Substitutions in a nanobody against an anti-sigma factor antagonist

The target is an anti-sigma factor antagonist from Streptosporangiaceae.

Target sequence: MFQADLTINDGIVVIQLSGDLDASSAPSFHEILQQAAGHSPERLCLAMHNLKYISSAGVRGLVFARQKMGDDVEVIVEGANESVAETIRLTGMEHALTIRSSFSG

Starting nanobody, numbered sequentially along the chain: EVQLVESGGGLVQAGGSLRLFCAASGFTLGDYLVAWLRQAPGKRREWVALILDEGFTKYADSVKDRFTISRDNAKNTVSLQMNSLKPEDTAIYFCARRQSRSPGLWGQGTQVTVSS

This is the structural model for those sequences.
Amino acid sequence: MFQADLTINDGIVVIQLSGDLDASSAPSFHEILQQAAGHSPERLCLAMHNLKYISSAGVRGLVFARQKMGDDVEVIVEGANESVAETIRLTGMEHALTIRSSFSG
Amino acid sequence: EVQLVESGGGLVQAGGSLRLFCAASGFTLGDYLVAWLRQAPGKRREWVALILDEGFTKYADSVKDRFTISRDNAKNTVSLQMNSLKPEDTAIYFCARRQSRSPGLWGQGTQVTVSS
């Protein structure tokens, strides 16, 4: 159902997210974000190509990610579907995150 | 049919206060995250405030400490208390909800005009 897979490559941490990011999965997301922060990355990429849904609990997780990494770390959201991307925009984090699609526009 | 309707806008002098309301019909607003956004003439729409269904709030830096978003589930509304208004707060204010797999729902907006 929900899956979060962490990959590390010299200053870049990638978390591959799949399934539903909701109240039941938010603790797993928080745990892997703690692991990511422990690597002191220059960039954190949240790969959402297979993420189907994000709830309020998932939104809280994104707020936590921005805060935990600090201002010096670029936090990238990549591949979010239109529903997930629209939800993220309504949180006011559009300017605090780098949002990329899978393809041009 | 589901709708969001904003109200409470109007003309106010700088330093004044207004309270905006976002009223839902056809669904329970308390199950949703709700955001306020605004669009001033000649500018892009900008995010103002967020309230989550469990009560967490977040504000744009430009309105922090002046605006307060709150939820009244008994009345099926979200409100935006706007204090210490400035001319740069002049805009059409929209509420929006999200948290379903369906497209988001937006109101038609309410005009706020702050005279100097």
């Amino acid at each position: 159902m929900f899956q979060a897979d962490l990959t590390i490559n010299d200053g870049i941490v990638v978390i591959q997210l799949s399934g539903d990011l909701d109240a039941s999965s938010a603790p797993s997301f928080h745990e892997i974000l703690q692991q990511a922060a422990g690597h002191s990355p220059e960039r954190l990429c949240l790969a959402m190509h297979n993420l189907k849904y994000i709830s309020s609990a998932g939104v809280r997780g994104l707020v936590f990610a921005r805060q935990k990494m600090g201002d010096d770390v670029e936090v990238i959201v990549e591949g979010a579907n239109e529903s997930v991307a629209e939800t993220i925009r309504l949180t006011g984090m559009e300017h605090a995150l780098t949002i990329r699609s899978s393809f041009s526009g | 049919e589901v709708q969001l309707v904003e109200s409470g806008g109007g003309l106010v002098q700088a330093g004044g206060s207004l309270r905006l309301f976002c009223a839902a019909s056809g669904f329970t607003l308390g199950d949703y995250l709700v955001a306020w956004l605004r669009q001033a003439p000649g500018k892009r729409r900008e995010w103002v405030a967020l309230i989550l269904d469990e009560g967490f709030t977040k504000y744009a830096d430009s309105v922090k400490d002046r605006f307060t978003i709150s939820r009244d589930n008994a009345k099926n509304t979200v409100s935006l208390q706007m204090n210490s208004l400035k001319p740069e707060d002049t805009a059409i204010y929209f509420c929006a909800r999200r948290q379903s797999r369906s497209p988001g729902l937006w109101g038609q907006g309410t005009q706020v005009t702050v005279s100097s």

All complexes here are computer models, and the binding outcomes are predictions drawn from them, not measurements.

Q: Can L52W, R98H and S100L together be regarded as beneficial for predicted binding?

A: No, they look highly detrimental. In the parent sequence, L52 in CDR2 rests against target S56, V59 and R60, while R98 in CDR3 hydrogen-bonds to target S83 and T87 and forms a salt bridge with E86. The mutant cannot be placed reliably. Tryptophan may be too bulky and histidine too short, but their effects cannot be separated.

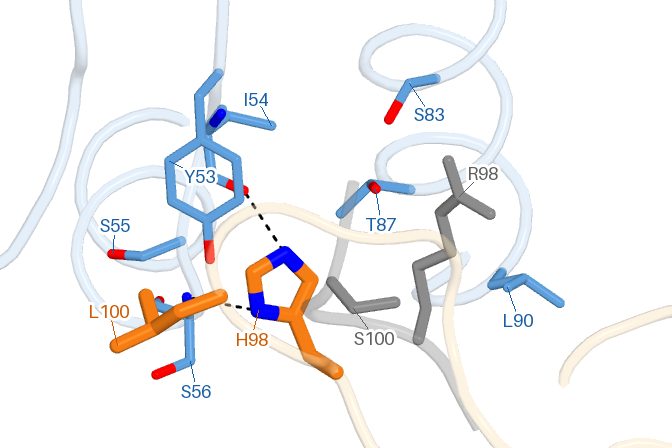
R98H and S100L near target Y53, S83 and T87, with old side chains gray, new ones orange and target residues blue. The close-ups each come from a single predicted structure, whose polar contacts are dashed; a bond that most other predictions lack is treated as absent in the text.

Q: Which way do L50F, D53Y and K58R, all in CDR2, shift predicted affinity?

A: Downward. Binder F50 adds target V59 to its contact with T91, and binder R58 settles against target V63 and M93. However, tyrosine loses the hydrogen bond from binder D53 to target S56, which may outweigh the extra packing. The parent sequence stays.

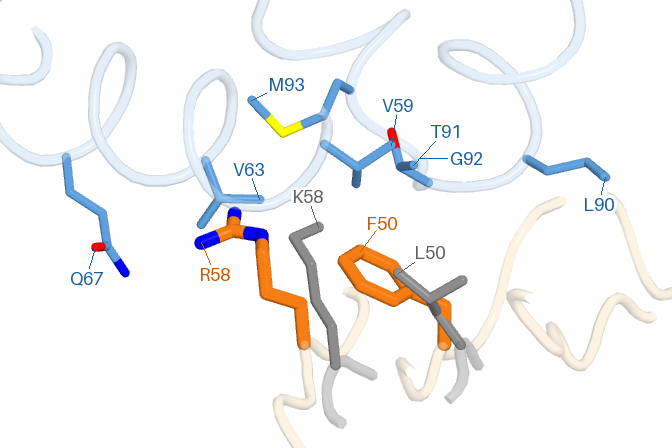
K58R and L50F near target V59, V63, T91 and M93.

Q: Are L33S, A35V and L52R expected to strengthen the binder's hold?

A: No, predicted binding gets much weaker, with no dependable pose. In CDR1, L33 grazes target L90 and A35 packs against it. Serine removes nonpolar surface, valine may crowd the site, and arginine at binder position 52 would bring positive charge near target R60. Any of these could hurt.

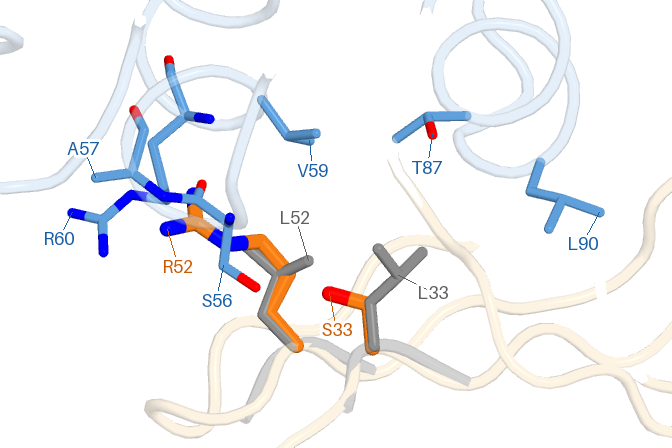
L52R and L33S, overlaid on the parent's pose, near target V59, R60 and L90.

Q: Do D53Q, F56V and G104T reduce predicted binding?

A: Yes, sharply, and the model finds no convincing complex. The binder gives up the aspartate that bonds to target S56 and the ring that covers target R60 and V63. It also gains a branched residue in CDR3 near target E86. The blame cannot be assigned to one change.

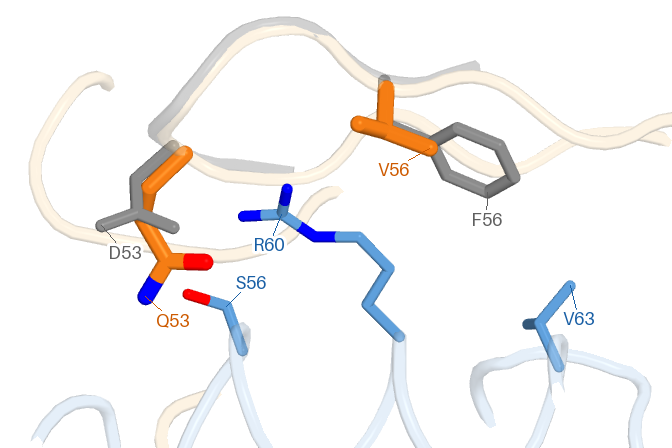
F56V and D53Q near target S56, R60 and V63.

Q: Is the S102K mutant predicted to bind less or more avidly than the parent sequence?

A: About equally. Neither serine nor lysine at this CDR3 position makes lasting contact with the target, so the charge apparently has little to act on. It is not kept.

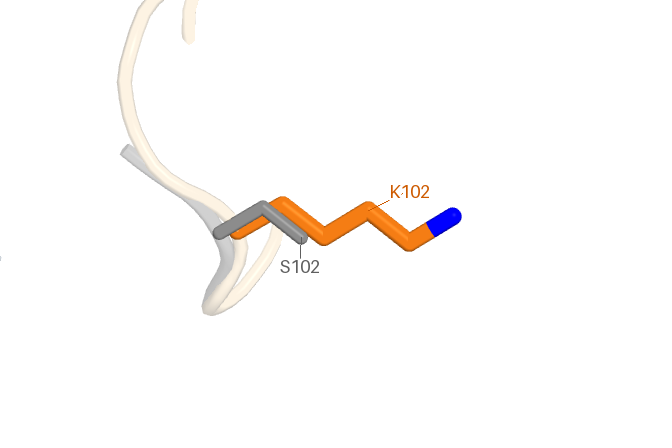
S102K, with no target residue close enough to draw.

Q: Does S100K improve predicted affinity?

A: No, it drops. Binder S100 only brushes target Y53 and S83, whereas lysine packs against Y53 and gains a backbone hydrogen bond with it. These contacts do not explain the decline, and the parent sequence stands.

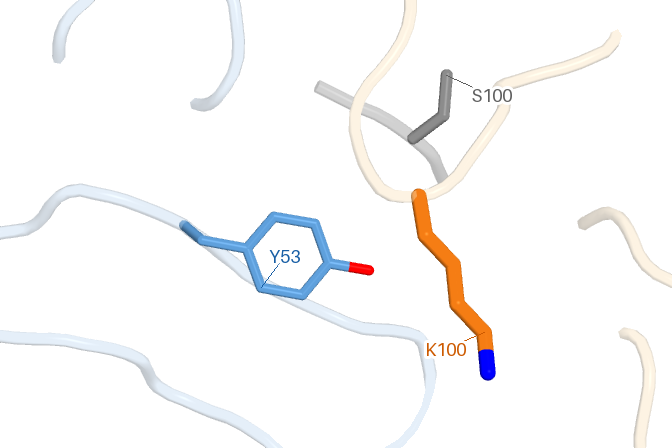
S100K beside target Y53.

Q: Can L33I, L52I and F56L be regarded as beneficial in the model?

A: No, they are very detrimental, leaving the pose uncertain. All three keep the binder nonpolar, so shape is the likely problem. Isoleucine branches closer to the backbone than leucine, and leucine lacks the flat ring that lay against target R60.

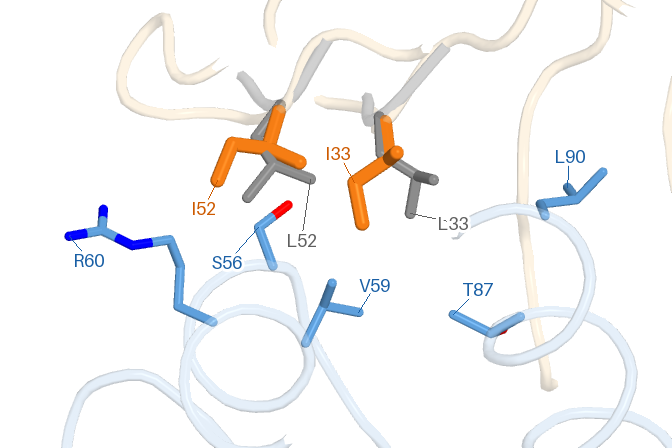
L52I and L33I, overlaid on the parent's pose, near target V59, R60 and L90.

Q: In which direction do F56L, R98K and S100G move predicted affinity?

A: Neither, so the parent sequence remains. Binder L56 loses contact with target R60 and V63. Binder K98 keeps the hydrogen bond to target S83 but not the bond to T87 or the salt bridge with E86, which now bonds to the backbone of binder G104. Since F56L is tolerated here, the isoleucines become the likelier culprits in the previous mutant.

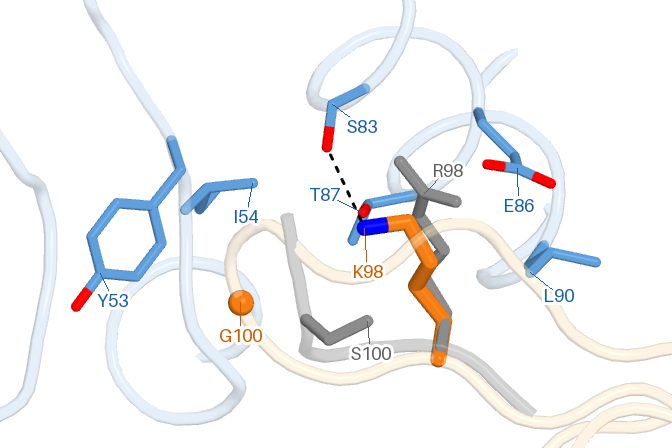
R98K and S100G near target Y53, S83, E86 and T87.

Q: Do R98Q, S100K and S102K strengthen the modeled interaction?

A: Yes, and this mutant becomes the parent sequence. Binder Q98 hydrogen-bonds to target T87 and the backbone of I54, and binder K100 lies against target Y53. Target E86 loses its salt bridge but bonds to binder W106 and the G104 backbone. Neither lysine helped alone, which points to the shorter, neutral glutamine, though the combination may be what matters.

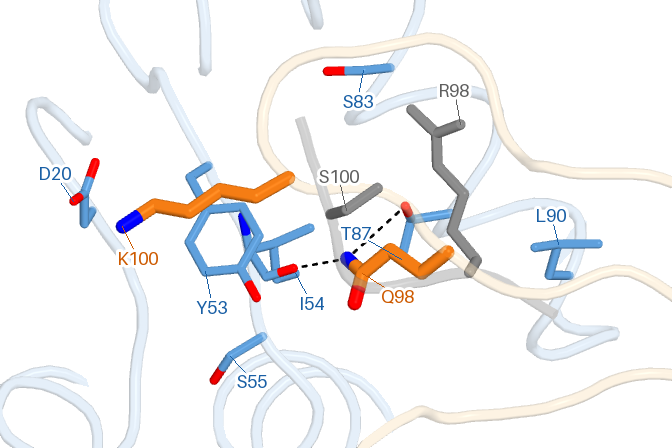
R98Q and S100K near target Y53, I54 and T87.

Q: Does P103T reduce predicted binding?

A: No, binding is expected to hold. This CDR3 proline skims target E82, S83 and E86, and threonine packs against E82. The exchange at the rim seems to matter little and is not adopted.

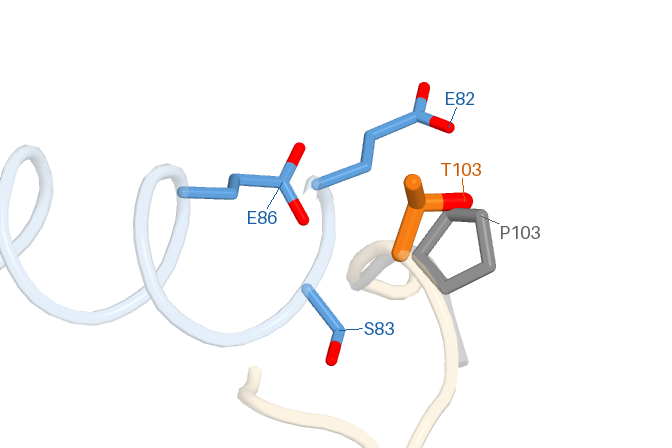
P103T near target E82, S83 and E86.

Q: Should the L52K mutant bind less or more avidly, according to the model?

A: Far less avidly, with no reliable pose. Lysine replaces the binder leucine that packed on target S56 and R60, and would probably bury a charge beside that arginine. Earlier mutants with tryptophan, arginine or isoleucine here also lost their pose, suggesting a need for leucine's shape as well as its nonpolar character.

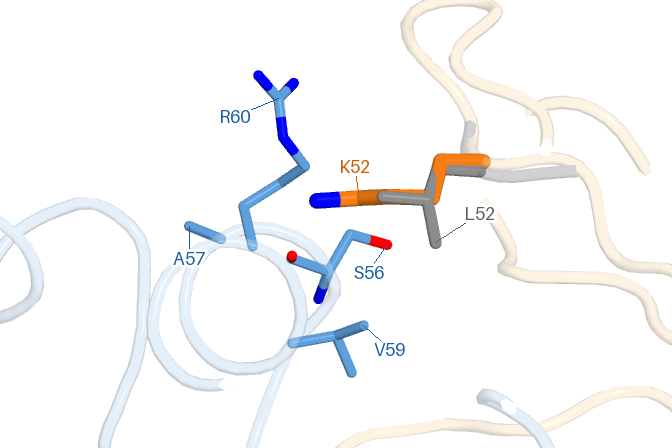
L52K, overlaid on the parent's pose, near target S56, V59 and R60.

Q: Do F56Y, Q98R and R101Y improve computed affinity?

A: No, it falls steeply. Binder Y56 still packs on target R60. Binder R98 regains target S83 but loses the bond to the I54 backbone. Binder Y101 hydrogen-bonds to target D20, whose salt bridge passes from binder R101 to K100. Nothing in these contacts accounts for so large a loss.

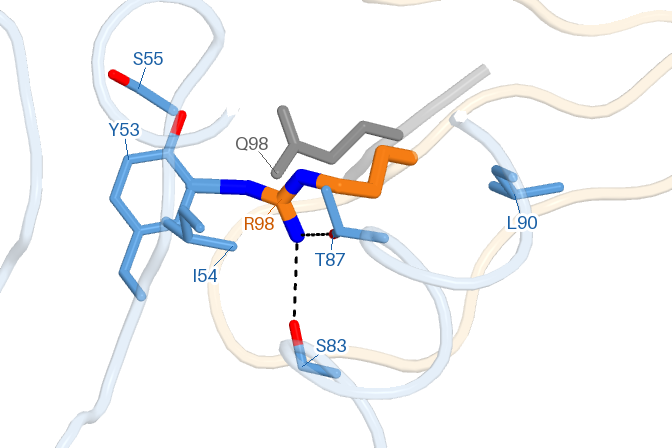
Q98R near target I54, S83, T87 and L90.

Q: Can Q98P be regarded as beneficial for predicted binding?

A: No, it is inconsequential and is not kept. Proline still packs on target T87 but loses glutamine's hydrogen bonds, while binder K100 gains a salt bridge with target D20. Those hydrogen bonds therefore seem dispensable, or the new bridge compensates.

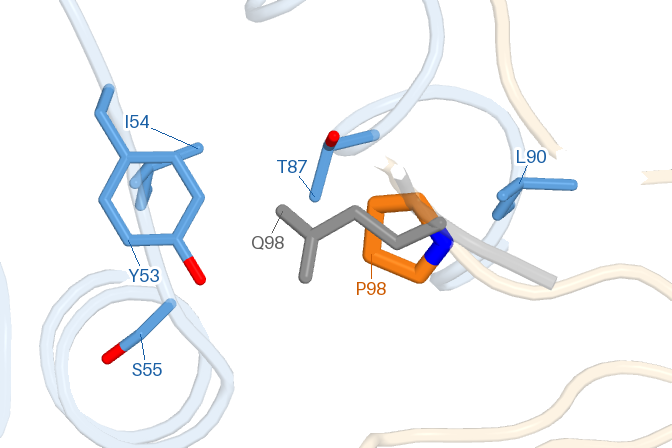
Q98P near target I54, T87 and L90.

Q: Which way do K100I, R101D and G104T shift predicted affinity?

A: Downward. Binder I100 keeps the packing on target Y53. Binder T104 adds contacts with target E86 and L90, but binder W106 loses its bond to E86. R101D breaks the salt bridge with target D20, and with K100I it removes the positive charge facing that aspartate, a plausible cause.

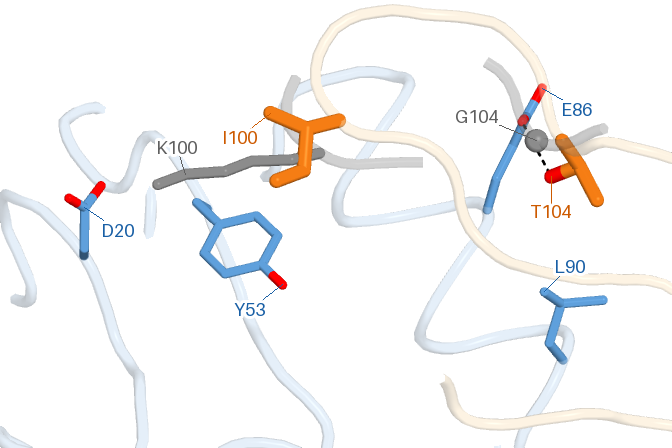
G104T and K100I near target D20, Y53, E86 and L90.

Q: Is F56H expected to strengthen the binder's hold?

A: No, predicted binding gets much weaker. Phenylalanine packs against target R60, whereas histidine makes no lasting contact. Leucine also lost this contact in a mutant that held level, so the loss alone may not be the cause. Histidine's polarity may suit this spot poorly.

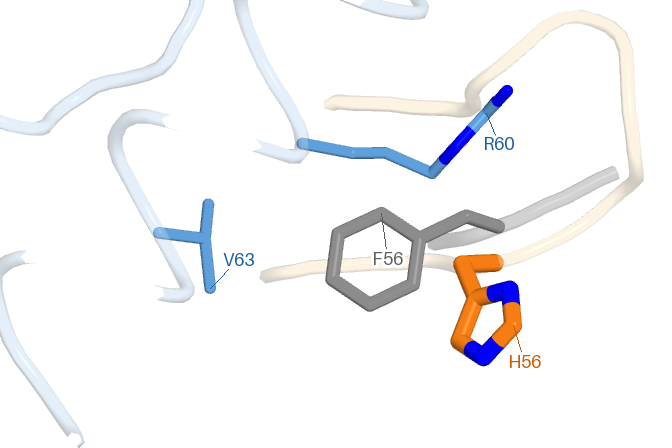
F56H near target R60 and V63.

Q: Does R101Y on its own reduce predicted binding?

A: No, it increases it, giving a new parent sequence. Arginine formed a salt bridge with target D20 and touched K52. Tyrosine hydrogen-bonds to D20 and packs against D20, K52 and Y53, while binder K100 takes over the bridge. The ring probably adds surface without leaving the aspartate unpaired. The earlier loss with R101Y thus points to its companions, F56Y, Q98R or both.

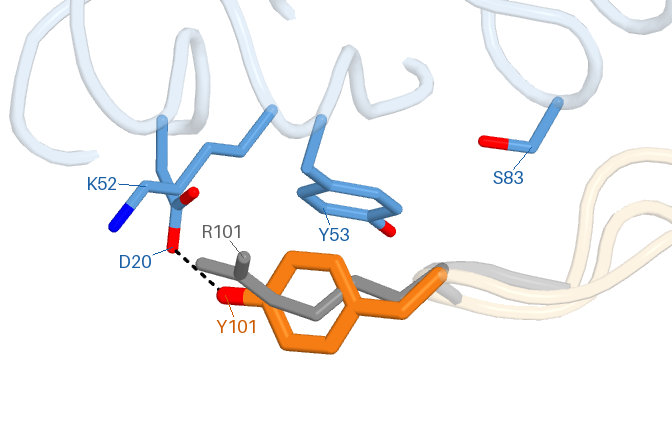
R101Y near target D20, K52 and Y53.

Q: Is the G104A mutant predicted to bind less or more avidly than the parent sequence?

A: More avidly, and it is kept. The backbone hydrogen bond to target E86 persists and binder Q98 stops packing on target Y53, so the contacts do not explain the gain. A methyl group may steady CDR3 with little added bulk. The larger threonine appeared only alongside other substitutions, in mutants that lost ground.

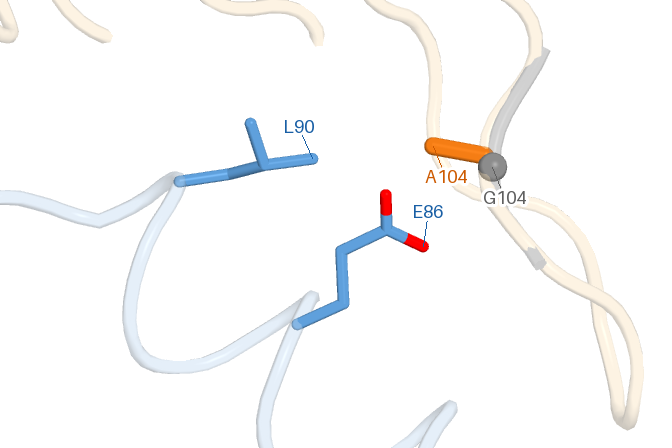
G104A near target E86 and L90.

The best design overall carries R98Q, S100K, R101Y, S102K and G104A, all in CDR3. It is predicted to bind far better than the starting nanobody, with a confidently modeled interface.

Final sequence: EVQLVESGGGLVQAGGSLRLFCAASGFTLGDYLVAWLRQAPGKRREWVALILDEGFTKYADSVKDRFTISRDNAKNTVSLQMNSLKPEDTAIYFCARQQKYKPALWGQGTQVTVSS

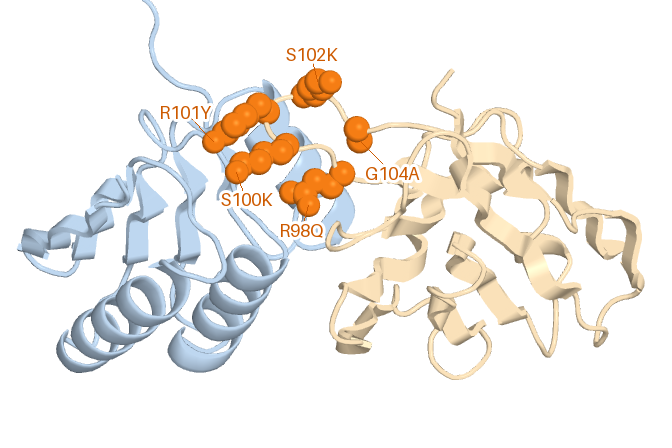
The final complex, with the target pale blue, the binder pale orange and side chains that differ from the start as orange spheres.

The predictions favor a nonpolar cradle for target L90, made of binder L33, A35, W47, A96 and W106, with W47 also bonding to its backbone and L50 covering target T91. Against the target helix bearing S56, V59, R60 and V63, they favor the original CDR2: leucine at 52, phenylalanine at 56, D53 bonding to target S56 and E54 pairing with target R60. Lysine at binder position 52 and histidine at 56 are the clearest things to avoid.

In CDR3, the models favor neutral glutamine at 98 against target T87, though proline is tolerated. They prefer tyrosine at 101 against target D20, K52 and Y53, with lysine at 100 pairing with D20, and alanine at 104 beside target E86. Binder positions 102 and 103 seem permissive, while stripping the positive charge near target D20 looks risky. Extra contacts alone are a poor guide, since several mutants gain them and are still predicted to bind worse.